A minibinder against a planctomycete chemoreceptor domain

The target is the chemotaxis methyl-accepting receptor HlyB-like 4HB MCP domain-containing protein from unclassified Planctomycetota.

Target sequence: MSVNEQQRYKIYYKEDEIMAVCKDDINNLKTKLMDARTALVAMLGESDLTKQKECSAKVKSITEETLALFPKWIENAKGTNVEAKLKDLKDAWDIFRNTRDNEVIPNFFAGKVAEAKAVGGGIQKERFAKMSSAVDELLTMT

Starting minibinder: SFFEKLSLEELKEARKILEKGHAKAQKFYQEGYDPDIDYSEIALNFYLLIEEVDDLIAKKEAQ

All structures and binding effects here are computed predictions, presumably reasonable but not measured.

When E51L is applied to the starting design, binding should weaken sharply. Glu51, on the binder's second helix, forms a salt bridge with the target's Lys53, and the mutant has no reliably modeled complex. Leucine is uncharged, so losing this pairing is the likely cause. The starting sequence remains the working design.

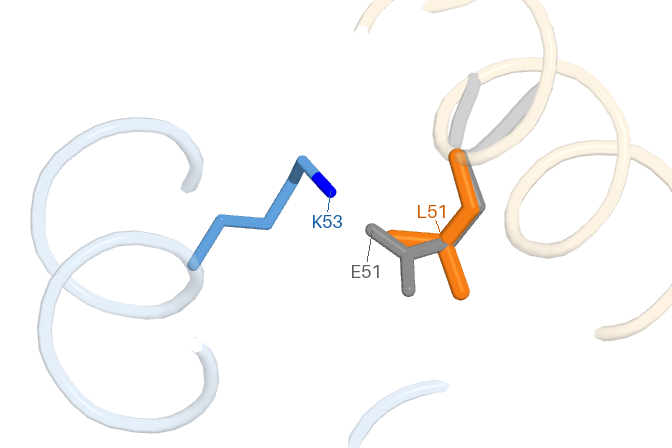
E51L near the target's Lys53, laid onto the earlier pose, with the old side chain gray, the new one orange and the target blue. The close-ups each come from a single predicted structure, whose polar contacts are dashed; only those that persist from model to model count as bonds in the text.

Following E19R and A43I, the target is predicted to be bound far less well than by the working design. Glu19, on the binder's first helix, rests against the target's Leu49, and Ala43, on the second, against its Ala110. No convincing complex emerges. Either the reversed charge or the branched isoleucine could be responsible, and both are discarded.

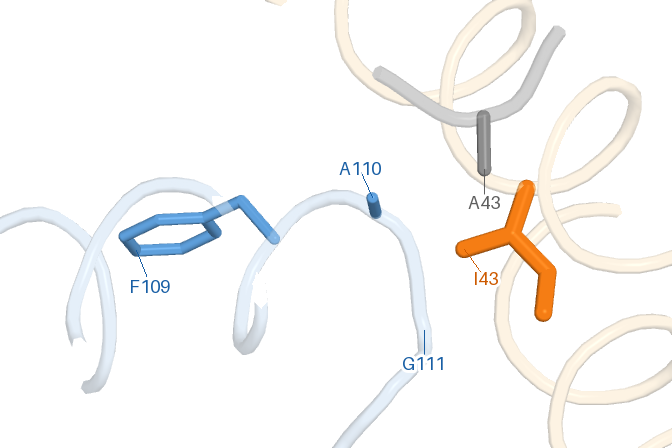
A43I with the target's Phe109, Ala110 and Gly111.

Introduced together, H22M and Q26V severely impair predicted binding. His22 and Gln26, a turn apart on the binder's first helix, both hydrogen-bond to the backbone of the target's Phe109, and Gln26 also lies against its Gly111. Neither new side chain can donate such a bond, which may explain why the mutant finds no definite position on the target.

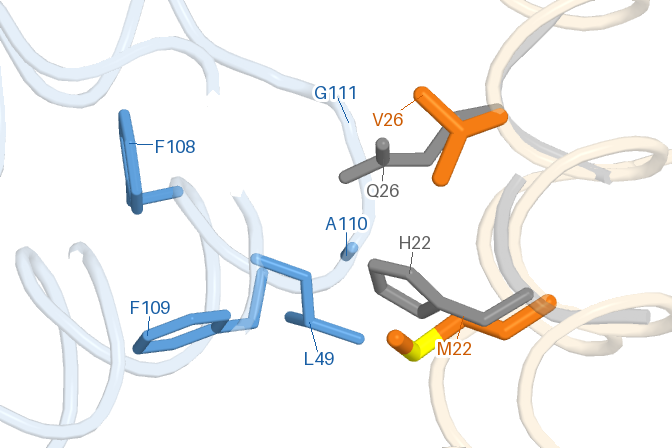
Q26V and H22M, laid onto the earlier pose, with the target's Leu49 and Phe108 through Gly111.

The next mutant carries Q26L and Y47L, and it is expected to be a much looser binder than the working design. Tyr47, on the binder's second helix, lies against the target's Lys53 and Phe109. Leucine offers less surface there and cannot replace the hydrogen bond at position 26. The docking becomes uncertain, perhaps through both losses.

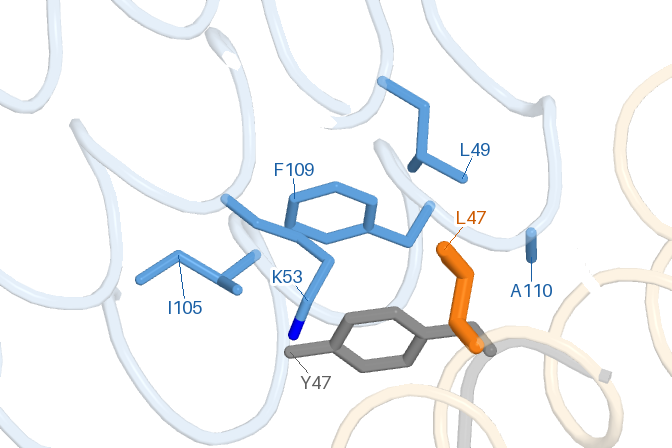
Y47L, laid onto the earlier pose, with the target's Leu49, Lys53, Ile105, Phe109 and Ala110.

Modeled together, R15M and A43M appear to leave binding about the same. On the binder's first helix, Arg15 gives up its hydrogen bond to the target's Thr50, and Met15 only grazes the target's Lys53. Met43 keeps the contact with Ala110 and extends it to Gly111. The binder's Glu19 and Asp55 gain salt bridges to the target's Lys53 and Lys60, respectively, and its Ser40 bonds to the Ala110 backbone. However, the binder's Gln26 loses its hold on Phe109 and Gly111, and its Tyr29 leaves the target's Lys112. Gains and losses seem to cancel, and the working design is unchanged.

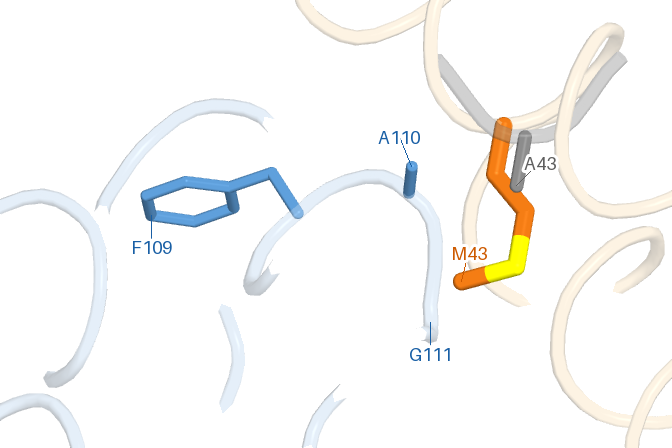
A43M with the target's Phe109, Ala110 and Gly111.

For G21A, the predicted change in binding is an increase. Position 21, in the binder's first helix, makes no lasting contact with the target as either residue, so contacts do not explain the gain. Alanine favors a helix more than glycine does and may steady the segment bearing His22 and Gln26. This mutant becomes the working design.

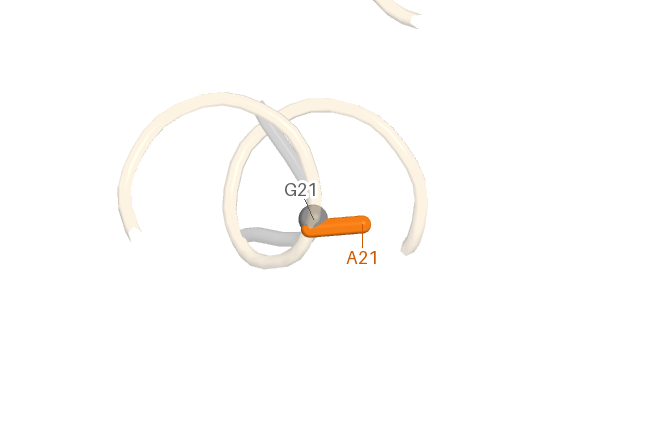
G21A, with no target residue close enough to be drawn.

When E19D and Q30V are applied, binding should weaken. The shorter Asp19 hardly reaches the target's Leu49, although the binder's His22 now leans on that residue. Farther along the first helix, Gln30 had hydrogen-bonded to the backbone of the target's Gly111, whereas Val30 makes no persistent contact. Either loss could account for the decline, and neither substitution is kept.

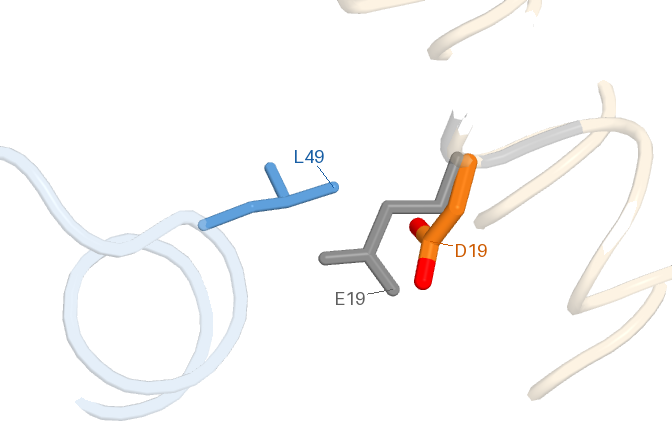
E19D with the target's Leu49.

Following Y47A, the target is expected to be held far more weakly than by the working design. Alanine removes the ring that spans the target's Lys53 and Phe109, and no dependable complex is found. Because this substitution comes alone, it shows that the predicted interface relies on the tyrosine side chain.

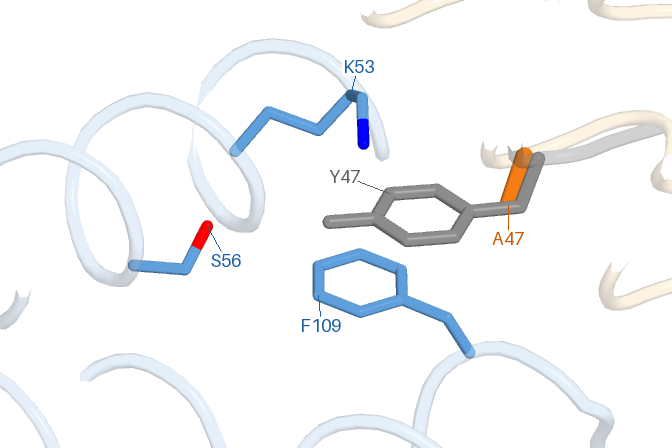
Y47A with the target's Lys53, Ser56 and Phe109.

Placed in this binder, Q26E and Y29N greatly impair computed binding, leaving its placement unresolved. Glutamate has the shape of Gln26 but cannot donate a hydrogen bond to a backbone carbonyl. In the working design, Tyr29 on the first helix covers the target's Gly111 and Lys112 and hydrogen-bonds to its Glu115, a span probably beyond asparagine. The two effects cannot be separated.

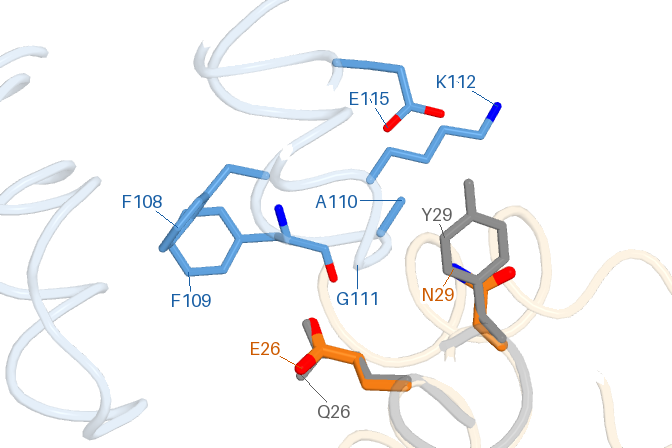
Q26E and Y29N, laid onto the earlier pose, with the target's Phe108 through Lys112 and Glu115.

With Q26N and Y47L under evaluation, the result is predicted to be a far looser binder. Asparagine keeps the amide of Gln26 but is a carbon shorter and may not reach the target's Phe109 backbone. Leucine again replaces the ring against Lys53 and Phe109, which might suffice to explain the lack of a credible complex.

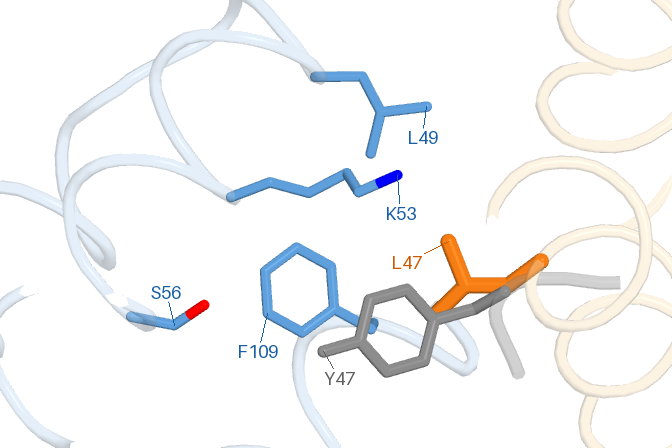
Y47L with the target's Leu49, Lys53, Ser56 and Phe109.

What is modeled next is H22W with D54Y, and the pair appears to impair binding severely. Tryptophan is bulkier than His22 and may not preserve its bond to the target's Phe109 backbone. On the binder's second helix, tyrosine removes the charge with which Asp54 pairs with the target's Lys53. No stable docking is predicted, and either substitution could be the cause.

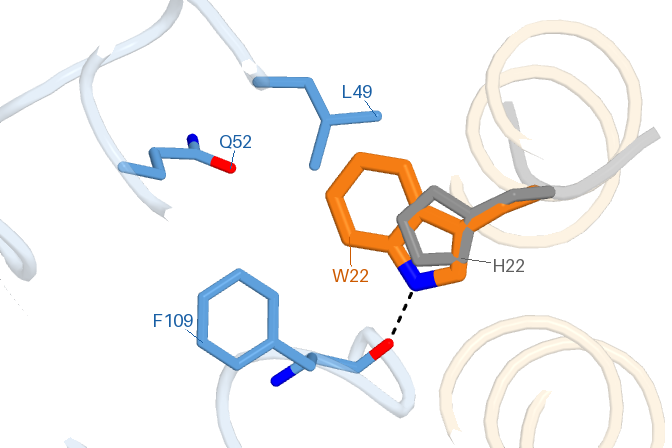
H22W with the target's Leu49, Gln52 and Phe109.

For A43S with E51L, the computed change in binding is a large decrease, with no well-defined complex. Serine puts a hydroxyl against the target's nonpolar Ala110, and leucine removes a salt bridge to its Lys53. Since E51L was already very damaging alone, this mutant says little about serine.

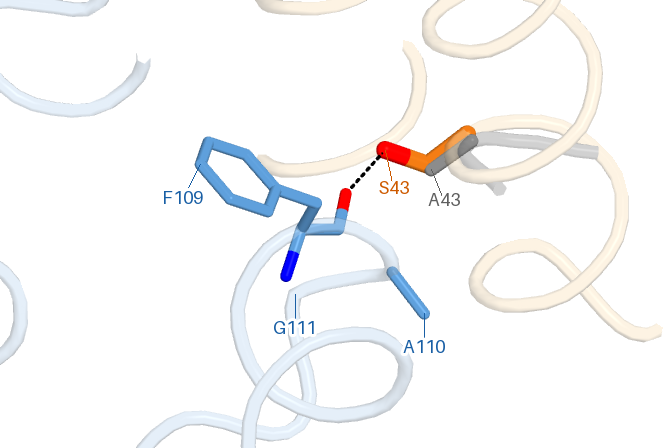
A43S with the target's Phe109, Ala110 and Gly111.

When Y33I and L49M are applied, binding should strengthen. Position 33 lies in the binder's loop and position 49 in its second helix, and neither steadily touches the target before or after. The contacts offer no explanation, though an effect on the binder's own fold is possible. Both substitutions enter the working design.

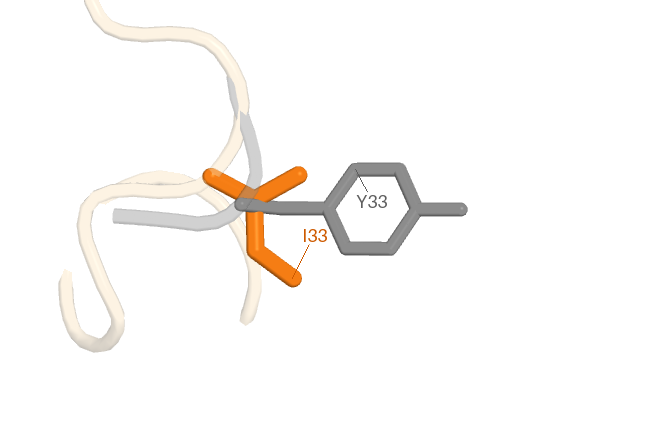
Y33I, with no target residue close enough to be drawn.

Following L44F and L48Q, both in the binder's second helix, the target is predicted to be bound better than by the working design. Phe44 lies against the target's Pro106 and Ala110, as leucine did, and its broad ring may cover this nonpolar patch more fully. Position 48 stays out of steady contact. The binder's Gln26 also gains a hydrogen bond to the backbone of the target's Phe108. Credit belongs to the pair, and both are carried forward.

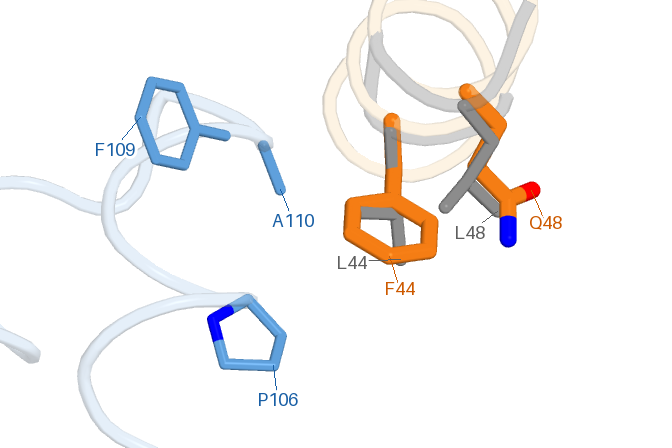
L44F and L48Q with the target's Pro106, Phe109 and Ala110.

When introduced into this binder, E51K drastically impairs predicted binding. A positive side chain replaces the acidic partner of the target's Lys53, and the complex is no longer modeled with confidence. Repulsion may contribute, but neutral leucine was also very damaging, so the missing salt bridge is the simpler explanation.

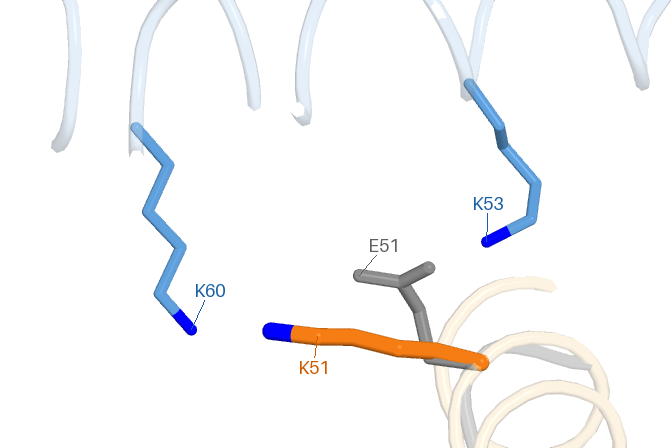
E51K, laid onto the earlier pose, with the target's Lys53 and Lys60.

It is Y47K with I50L that is evaluated next, and the mutant is expected to bind much more loosely, with no clear docking. Lysine removes the ring and brings positive charge near the target's Lys53. Ile50, a turn along the binder's second helix, fits against the target's Leu49 and Lys53. Leucine alters that shape, but its effect cannot be told apart from the loss of Tyr47.

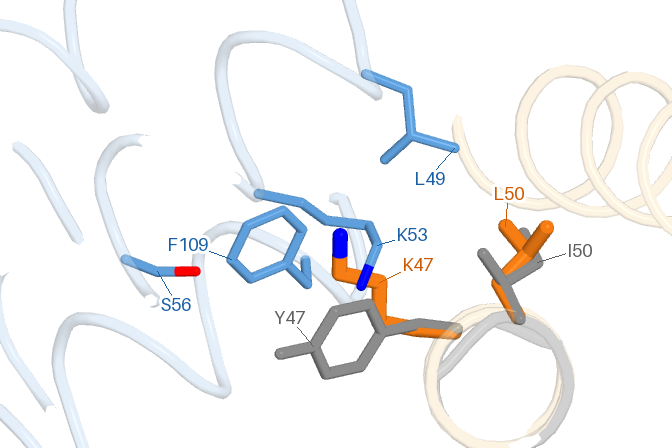
Y47K and I50L, laid onto the earlier pose, with the target's Leu49, Lys53, Ser56 and Phe109.

Modeled again in the current working design, Y47A appears to impair binding severely. The complex is once more undefined, suggesting that the substitutions adopted since cannot make up for lost packing against the target's Lys53 and Phe109.

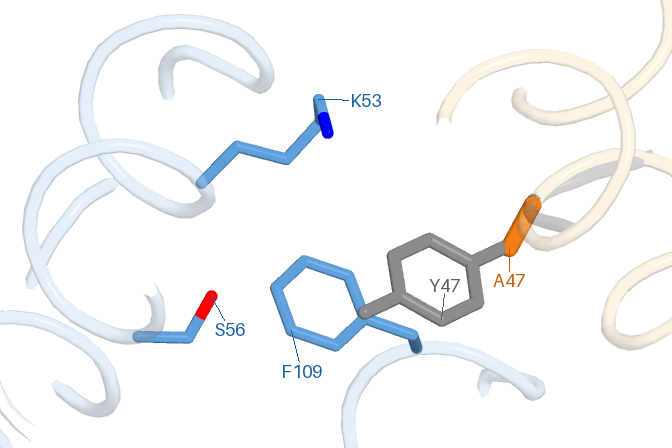
Y47A, laid onto the earlier pose, with the target's Lys53, Ser56 and Phe109.

For Y47R, the predicted change in binding is a steep fall, and no trustworthy complex results. Arginine is large and has a flat end, but it is flexible and carries the same charge as the target's Lys53. Taken with alanine, this suggests that the site needs the ring's packing and that size alone is insufficient.

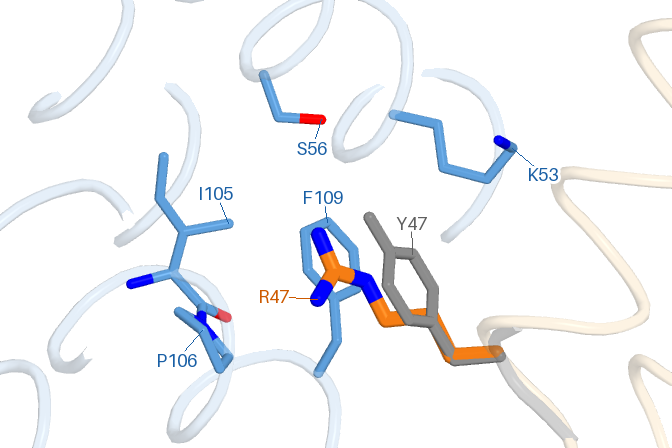
Y47R, laid onto the earlier pose, with the target's Lys53, Ser56, Ile105, Pro106 and Phe109.

When E19L and H22F are applied, binding should weaken greatly. Leucine removes the binder's negative charge near the target's Asp48, and both new side chains rest on the target's Leu49. However, Phe22 cannot make the histidine's bond to the Phe109 backbone. The binder's Gln26 also loses its bond to Phe108, and its Asp54 no longer packs against Lys53. Nonpolar contact apparently does not repay these losses, and the pair is discarded.

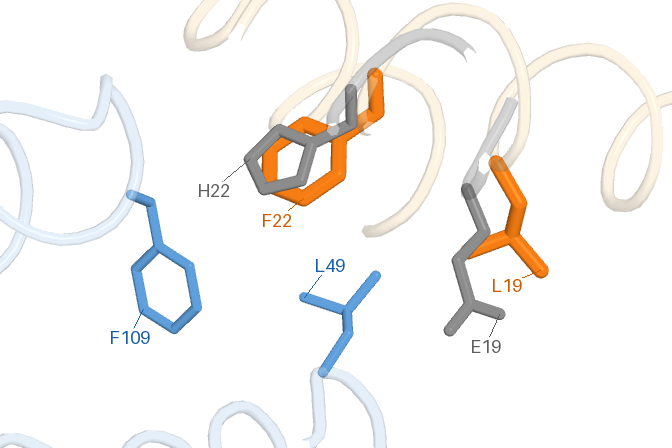
H22F and E19L with the target's Leu49 and Phe109.

The best design overall carries G21A, Y33I, L44F, L48Q and L49M. It is predicted to bind far better than the starting design, through a confidently modeled interface.

Final sequence: SFFEKLSLEELKEARKILEKAHAKAQKFYQEGIDPDIDYSEIAFNFYQMIEEVDDLIAKKEAQ

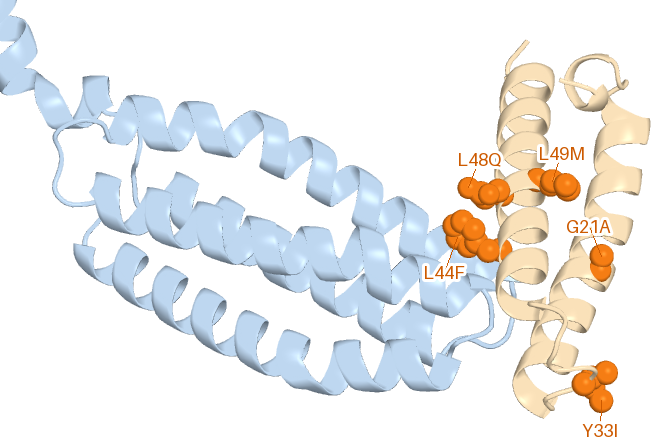
The final complex, with the target pale blue, the binder pale orange and side chains that differ from the start as orange spheres.

The predictions favor a binder that surrounds the target's Lys53 with acidic and nonpolar groups: Glu51 and Asp54 for its charge, and Tyr47 and Ile50 for packing, with the tyrosine also reaching Phe109. The evidence is firmest for Glu51 and Tyr47, each of which was replaced alone. The target's backbone from Phe108 to Gly111 appears to want hydrogen-bonding side chains such as the binder's His22, Gln26 and Gln30, with Tyr29 alongside, although these were changed only in paired substitutions. Its Pro106 and Ala110 suit nonpolar cover, with phenylalanine at binder position 44 and alanine, or possibly methionine, at 43.

The predictions disfavor neutralizing or reversing the charge at binder position 51, putting a small or basic residue at 47, and trading the backbone hydrogen bonds for hydrophobic contact. They favor keeping these anchors while refining positions away from the target, as with alanine in place of a helical glycine.